The target is a ricin B lectin domain-containing protein from Bdelloidea.

Target sequence: MIIPTRTTTATEQGGFNPNIYYRLTTQWQGDGKSLDILNDGNNNRPILAETGAWSGQYWKITAVGNGYYRLTTLWQGIGKSLDIVNDGNNNRLVLAKTGARSGQYWKITPIGNGYYRLTTQWQGDSKSLDIINDGNNNDRPILAKTGVAAGQYWKISAA

Starting minibinder: MKTKRPVTVTISNLSVHEARLLVAVLENLRKQIEAGKSDEELRQRFGYFILELFAGLNVPLDRIRIVSIESSREGDRATITLELEVEEDD

The predicted pose of the binder on its target:
């Protein structure tokens, strides 16, 4: 019997290493689809895309205190952070100029079996990062009511 | 008639981790170019930082052939050197 060698990731101890990049995938769509950024003319649109060596799929997770993190990418560096569009609905994701904004402060909560739920300081624990199930592309990140949903269960893996 | 000119691009002051990931992104870009993707398709999927590396060449991305991607390390800093061929109509 051959015992496989196990590689320990930076997330094993409940914290994230700010000096490396991570890939974010969901339980629903699997490791083949990763959180990414699309240049649709604005250079700031989050998407879920086929996993690969794309700079928008490499995320840096940096602690900002009180159990919150800022999420930035190799795509645009630390100057642009994952945020929520303030449009009254407050459920659309965007990369926005990094700043002291509660929509950029993410709580990353372990929920078992290597998965996490992601919520913001601004919208609270009742709204979680999710993927729209619209029957077509199923590739659109959204902030949705927190619940039992495989699109809200995020795997965070060292890149 | 088309001409090809060599260009060298250097990216300095990277961490070793950043250099590894950026090399992977550049290898992916090379693959997509070789697969015949258009300039528009390439710009859609490669980020601002990558596009800025090539902005000074003033050619569409689909006119660039990436000949080699090499990285070197000095202490805790890394440098990537790209050797390119740029195809120009003339």

Every structure and every change in binding described here comes from computation, and none has been measured.

## Mutant 1: Reversing a charge

What does V25I/R45D/Y48F do to the starting binder, our first working design? Val25, in helix 1, rests on the target's Ser55 and Tyr58. Arg45, in helix 2, forms a salt bridge with target Asp36 and lies against Trp54. Tyr48, in helix 3, grazes target Trp75 and Gln76.

Prediction: The mutant comes out far behind, with no reliable docking arrangement. Putting aspartate opposite the target's Asp36 plausibly turns attraction into repulsion, though the other replacements may contribute.

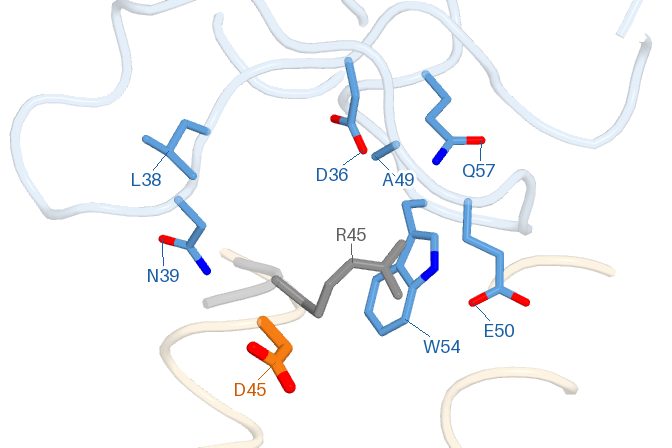
R45D near target Asp36 and Trp54, with the old side chain in gray, the new one in orange and target residues in blue. The close-ups each come from a single predicted structure, whose polar contacts are dashed; some don't hold up in repeat predictions, and the text doesn't count them.

## Mutant 2: Helix 1 and a loop

How does R20M/V25L/G47F/Y48N fare? Besides Val25 and Tyr48, it changes Arg20, which hydrogen-bonds to the backbone of target Ala159, and the loop residue Gly47, which brushes target Ser55 and Trp75.

Prediction: It is expected to be a much weaker binder, and its placement is uncertain. Methionine cannot supply arginine's hydrogen bond, and phenylalanine may crowd the loop.

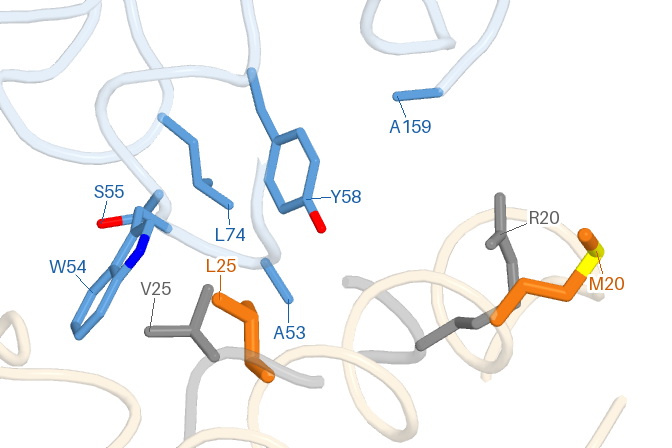
V25L and R20M near target Ser55, Tyr58 and Ala159.

## Mutant 3: Moving an aromatic ring

What about L21F/Y48A? The binder's Leu21 sits against the target's Tyr21, Tyr58 and Ala159, while Tyr48 makes only glancing contact.

Prediction: Binding is much less likely, by the model. No dependable complex emerges, so there are no contacts to explain why the pair fares poorly in this sequence.

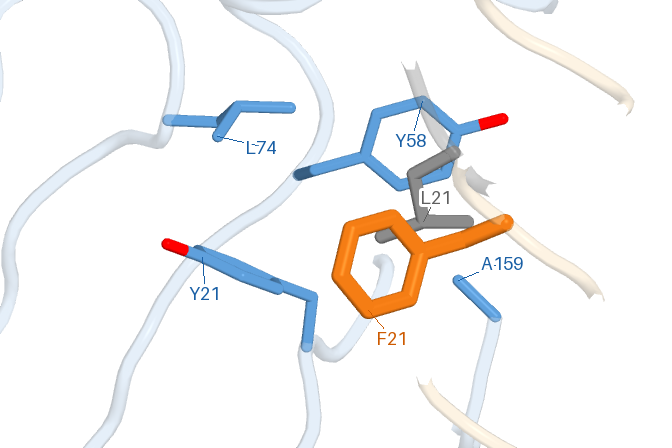
L21F among target Tyr21, Tyr58, Leu74 and Ala159.

## Mutant 4: Two positive charges

Does L21K/N28R suit helix 1? Leu21 lies on the two target tyrosines, and Asn28 touches target Ala53 and hydrogen-bonds to its backbone.

Prediction: The pair is expected to hurt badly, leaving no clear binding position. Lysine probably pays a price for bringing charge into a hydrophobic patch, and arginine may be too long to copy asparagine's bond.

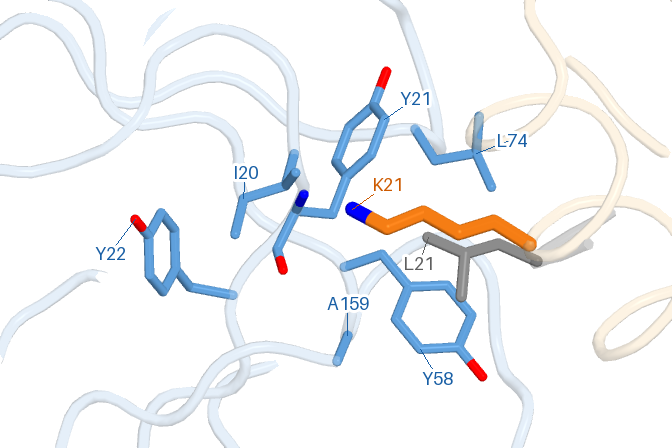
L21K, overlaid on the working design's pose, near target Tyr21 and Tyr58.

## Mutant 5: More hydrophobic side chains

Can the binder take N28A/R43L/F46I/G47F? Along with Asn28 and Gly47, this alters two helix 2 residues: Arg43, whose backbone hydrogen-bonds to target Asn39, and Phe46, which leans on target Trp54.

Prediction: This mutant falls far behind and has no convincing fit to the target. Losing both asparagine's polar group and the ring beside Trp54 could be responsible, as could a stiffer loop.

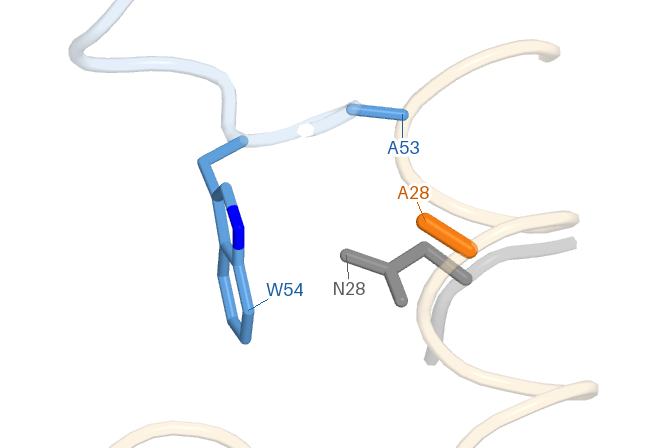
N28A, superimposed on the working design's pose, beside target Ala53 and Trp54.

## Mutant 6: Polar residues of helix 1

What follows from H17L/E18V/N28W? His17 contacts target Ile20 and hydrogen-bonds to the backbone of target Tyr21. Glu18 skims the target's Tyr21 and Lys60, and Asn28 holds its Ala53.

Prediction: A far weaker binder is expected, with no settled orientation. Leucine cannot make histidine's hydrogen bond, and tryptophan is unlikely to fit as asparagine does, so two anchors may go together.

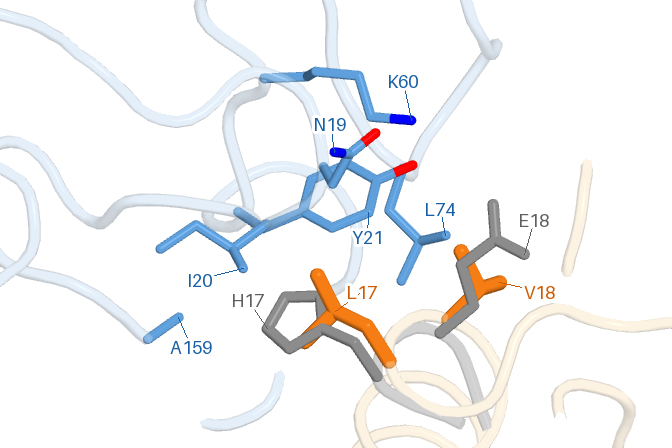
H17L and E18V, laid onto the working design's pose, near target Ile20, Tyr21 and Lys60.

## Mutant 7: Around the edges

How about E18D/R20N/A24E/L51I? Arg20 bonds to target Ala159. The others touch lightly: Glu18 at the target's Tyr21 and Lys60, Ala24 at its Ala53 and Tyr58, and Leu51, in helix 3, at its Asn39.

Prediction: The mutant comes out behind, again without a trustworthy complex. The shorter side chains at 18 and 20 may fall short of their partners, and glutamate at 24 adds charge near a largely nonpolar spot.

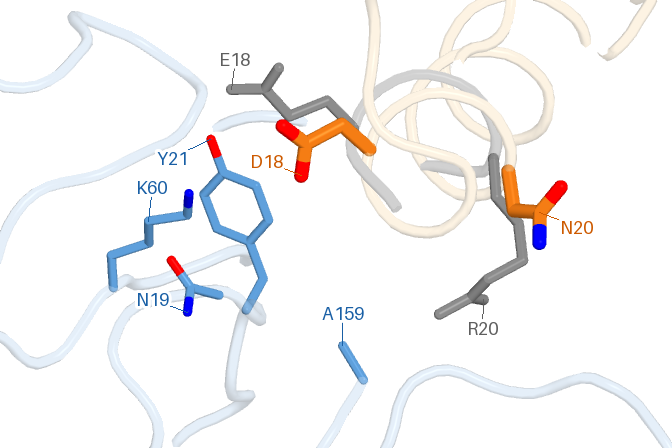
E18D and R20N near target Tyr21, Lys60 and Ala159.

## Mutant 8: Three arginines and a leucine

What is the effect of R20T/L21V/R43M/R45M? The binder's arginines engage target Ala159, Asn39 and Asp36, respectively, and Leu21 covers the tyrosine patch.

Prediction: The model finds binding far less likely and cannot place the mutant with confidence. Methionine cannot form the salt bridge to the target's Asp36, and valine may be too small to cover the tyrosines.

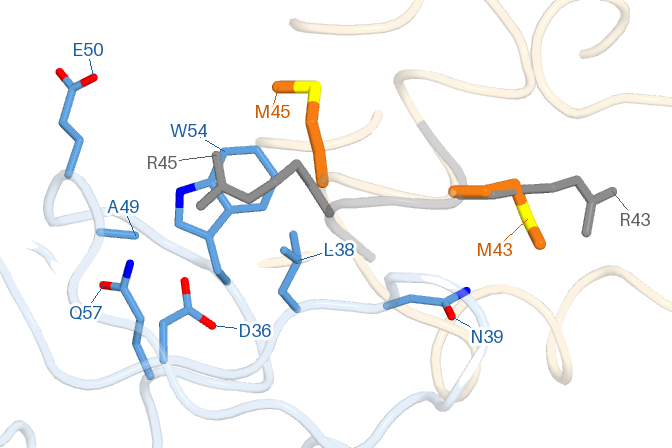
R45M and R43M, overlaid on the working design's pose, near target Asp36, Asn39 and Trp54.

## Mutant 9: Relocating charges

Where does H17E/R43L/R45Y/Y48R land? His17 bonds to the backbone of target Tyr21, Arg43 and Arg45 engage target Asn39 and Asp36, and Tyr48 lies near target Trp75.

Prediction: It lands far behind, with its docking unresolved. Tyrosine cannot replace the charge at 45, and glutamate normally cannot donate a hydrogen bond as histidine can. Either loss might matter.

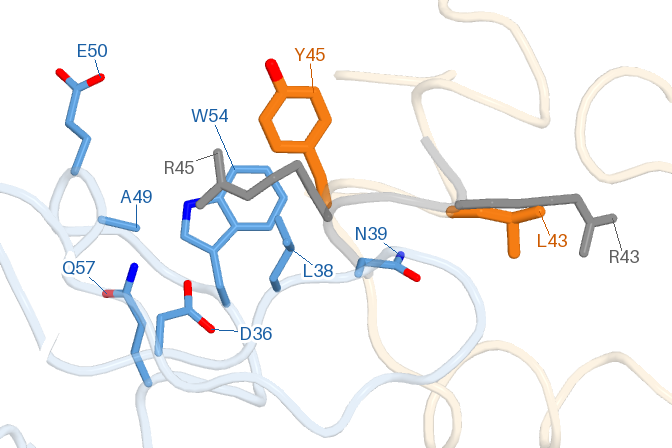
R45Y and R43L near target Asp36, Asn39 and Trp54.

## Mutant 10: Smaller side chains

What happens with H17D/E18A/N28A/R45K? His17 and Asn28 bond to the target's backbone, Glu18 lies near its Lys60, and Arg45 pairs with its Asp36.

Prediction: These replacements are expected to hurt greatly, and no credible complex forms. Lysine keeps the positive charge at 45, but both helix 1 hydrogen bonds are probably lost.

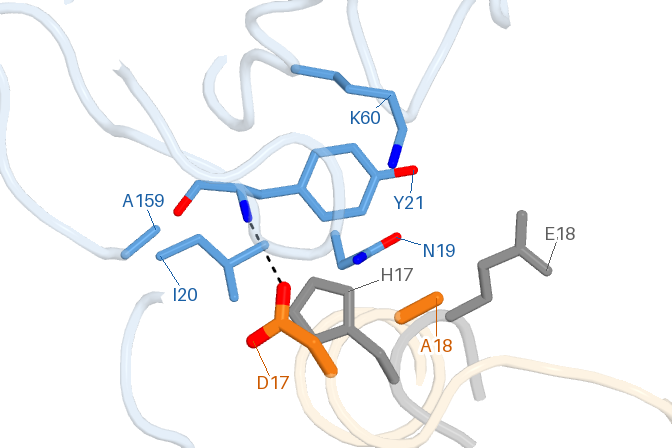
H17D and E18A near target Ile20, Tyr21 and Lys60.

## Mutant 11: One contact and three bystanders

How does H17Y/L22R/I50V/E88D compare? His17 meets the target's Ile20 and Tyr21. Leu22 in helix 1, Ile50 in helix 3 and Glu88 in strand 3 have no lasting contact with the target.

Prediction: The mutant comes out ahead and becomes the working design. Tyr17 keeps the hydrogen bond and the Ile20 contact, and now also presses against target Tyr21. Arg22 just reaches target Leu74, Val50 and Asp88 stay clear, and Leu21 loses target Ala159. The added aromatic packing may help, but no replacement is tested alone.

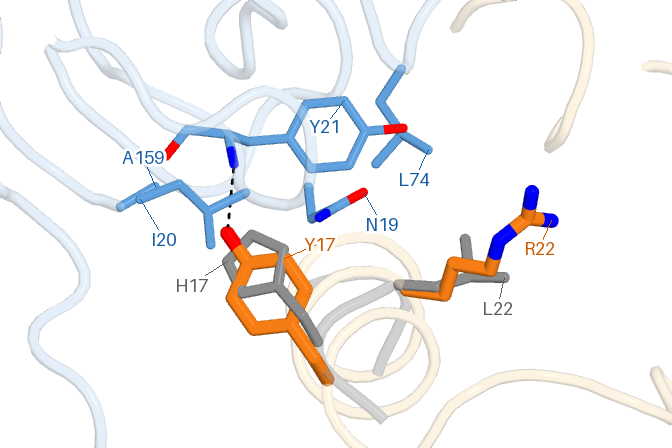
H17Y and L22R near target Ile20, Tyr21 and Leu74.

## Mutant 12: Helix 2 and the adjoining loop

What does R45K/G47F do to the new working design? Arg45 bridges to target Asp36 and rests on Trp54, while Gly47 only brushes the target.

Prediction: Expect a much weaker binder, with no well-defined position. Lysine lacks the flat guanidinium group that can both pair with a carboxylate and lie on a ring. Alternatively, the loop may need glycine's small size and flexibility.

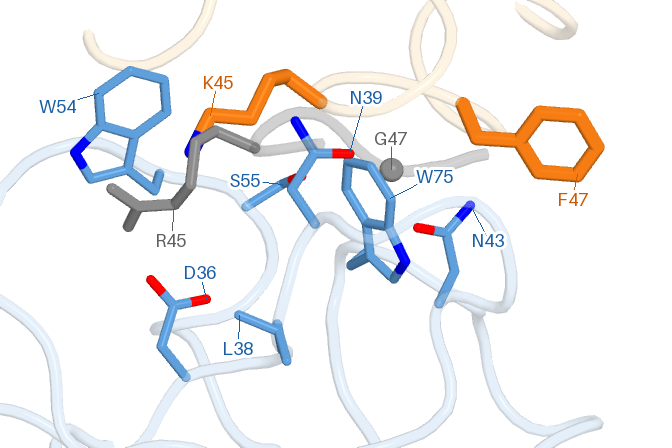
R45K and G47F near target Asp36, Trp54, Ser55 and Trp75.

## Mutant 13: Positions 16, 21 and 48

What comes of V16L/L21F/Y48A? Val16, in helix 1, has no steady contact. Leu21 sits on the target's Tyr21 and Tyr58, and Tyr48 now shares a backbone hydrogen bond with target Trp75.

Prediction: This mutant is expected to be a stronger binder, and all three replacements carry forward. Phe21 keeps both tyrosines and regains target Ala159. Ala48 keeps the backbone bond and settles against target Gln76, while Leu16 stays off the interface. Elsewhere, Glu18 gains a salt bridge with target Lys60, and Asn28 loses a contact it had picked up with target Trp54.

The larger ring may fill the patch better. Yet L21F/Y48A fares very poorly in mutant 3, so its effect seems to depend on Leu16, the mutant 11 replacements, or both.

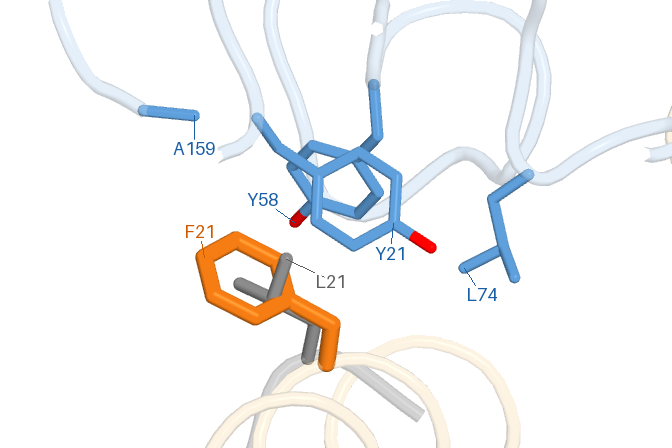
L21F among target Tyr21, Tyr58, Leu74 and Ala159.

## Mutant 14: Away from the main contacts

Does K2T/L51D matter? Neither Lys2, in a loop at the start of the binder, nor Leu51 steadily touches the target in the working design.

Prediction: Binding is more likely, by the model, and this becomes the working design. Thr2 makes no steady contact, and Asp51 only grazes target Asn43. However, the backbone of Ala48 trades its bond with target Trp75 for one with target Asn43, and Phe49 comes to rest on target Ser55. A small repositioning of helix 3 may explain the gain.

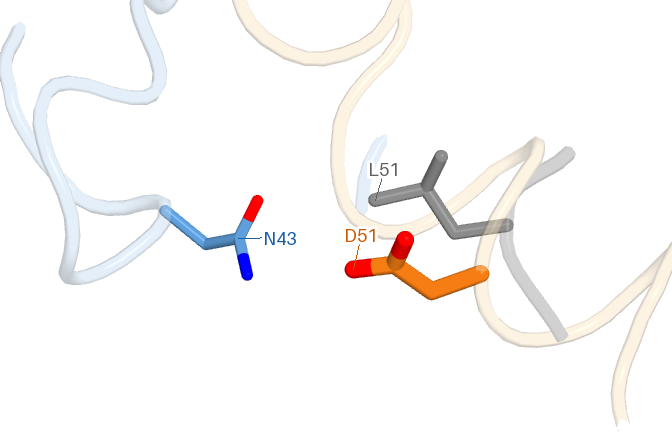
L51D beside target Asn43.

## Mutant 15: Resizing side chains

How does Y17S/R20H/V25M/G47I do? Tyr17 engages the target's Ile20 and Tyr21, and Val25 its Ser55 and Tyr58. Arg20 now only skims target Ala159, and Gly47 lightly meets target Asn39, Asn43 and Trp75.

Prediction: It drops far behind, without a reliable fit. Serine probably cannot span tyrosine's contacts, and the larger residues at 25 and 47 may crowd the interface.

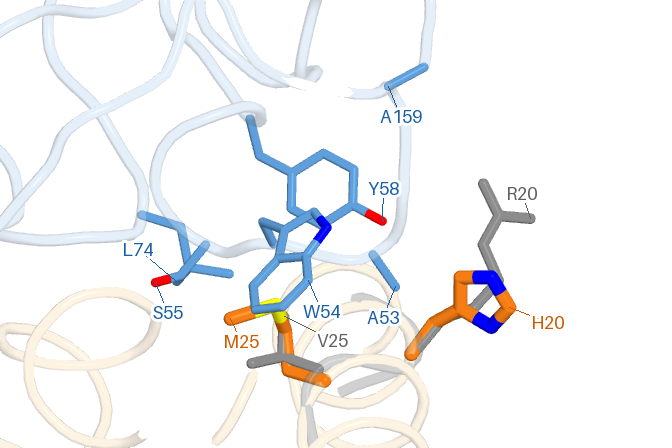
V25M and R20H, laid onto the working design's pose, near target Ser55, Tyr58 and Ala159.

## Mutant 16: Aromatic to aliphatic

What does Y17M/F46L change? Tyr17 packs against and hydrogen-bonds to target Tyr21, and Phe46 lies on target Trp54.

Prediction: The pair is expected to hurt considerably. Met17 touches the target's Asn19, Ile20 and Tyr21 but makes no hydrogen bond, and Leu46 still meets Trp54. The binder's Arg43 and Ala48 also lose their backbone bonds to target Asn39 and Asn43. Hydrophobic contact apparently does not make up for the missing rings and bonds.

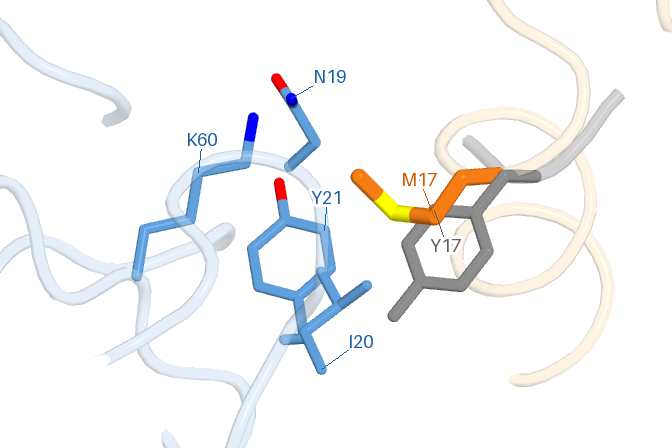
Y17M near target Asn19, Ile20 and Tyr21.

## Mutant 17: Two histidines

What about Y17H/Q32H? It restores the original residue at 17, opposite target Ile20 and Tyr21, and replaces Gln32 of helix 1, which touches target Trp54.

Prediction: The mutant comes out about level, so the working design stays. His17 retains tyrosine's packing and hydrogen bond, and His32 still meets Trp54. Ala48 gains contact with target Trp75, and Asp51 a hydrogen bond to target Asn43. Either ring seems to serve at 17, although opposing effects could be cancelling.

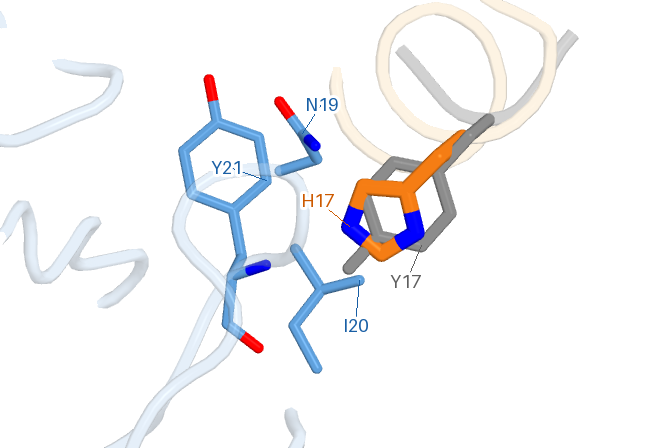
Y17H near target Asn19, Ile20 and Tyr21.

## Mutant 18: Charge and length

How does E18K/N28Q turn out? Glu18 now packs against and hydrogen-bonds to target Tyr21, besides pairing with target Lys60. Asn28 still bonds to the backbone of target Ala53.

Prediction: The mutant is much less likely to bind, by the model, and has no clear placement. Lys18 would probably repel the target's Lys60, and glutamine's extra carbon may misalign the bond at 28.

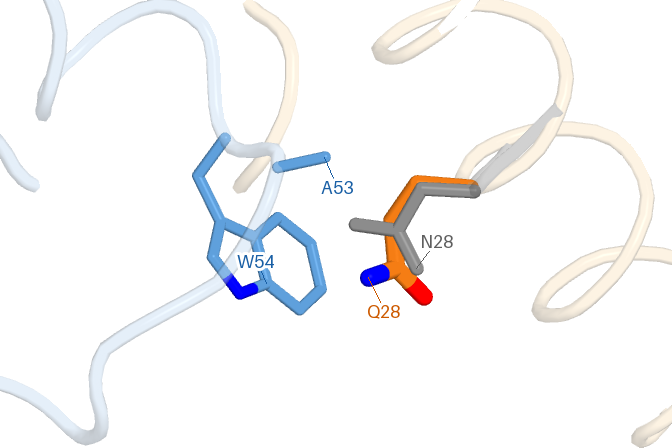
N28Q beside target Ala53 and Trp54.

## What the predictions favor

The best design is mutant 14, which carries K2T/V16L/H17Y/L21F/L22R/Y48A/I50V/L51D/E88D. It comes out far ahead of the start in the prediction, with a confidently modelled interface.

Final sequence: MTTKRPVTVTISNLSLYEARFRVAVLENLRKQIEAGKSDEELRQRFGAFVDELFAGLNVPLDRIRIVSIESSREGDRATITLELEVEDDD

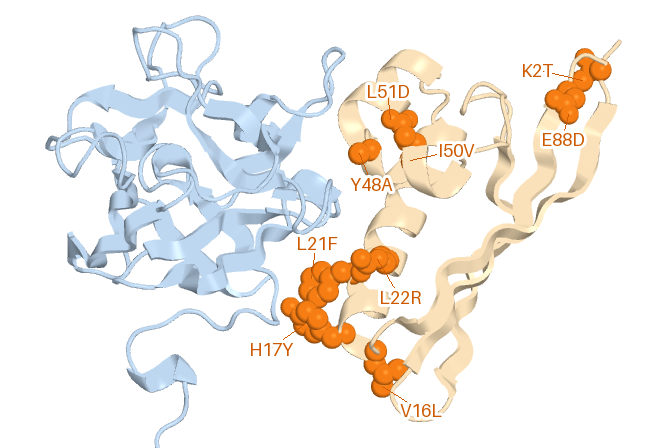
The whole final complex, with the target in pale blue, the binder in pale orange and side chains that differ from the start as orange spheres.

Because replacements always come in groups, these preferences are inferences. On helix 1, the predictions favor a hydrogen-bonding ring, tyrosine or histidine, at 17 against the target's Ile20 and Tyr21, and glutamate at 18 for its Lys60. Position 21 wants a sizeable hydrophobic residue on the target's Tyr21 and Tyr58, with phenylalanine suiting the later sequence. Compact Val25 fits against target Ser55 and Tyr58, and Asn28 bonds to target Ala53.

The target's Trp54 gathers the binder's Gln32, Arg45 and Phe46, with Arg45 also pairing with target Asp36. Backbone bonds from binder positions 43, 44 and 48 hold the target's Asn39 and Asn43. Small Ala48 and aromatic Phe49 add packing against target Gln76 and Ser55.

The predictions argue against reversing the charge at 18 or 45, putting charge at 21, enlarging Val25 or Gly47, replacing Asn28 or Arg45 even with close relatives, and giving up the hydrogen-bonding ring at 17.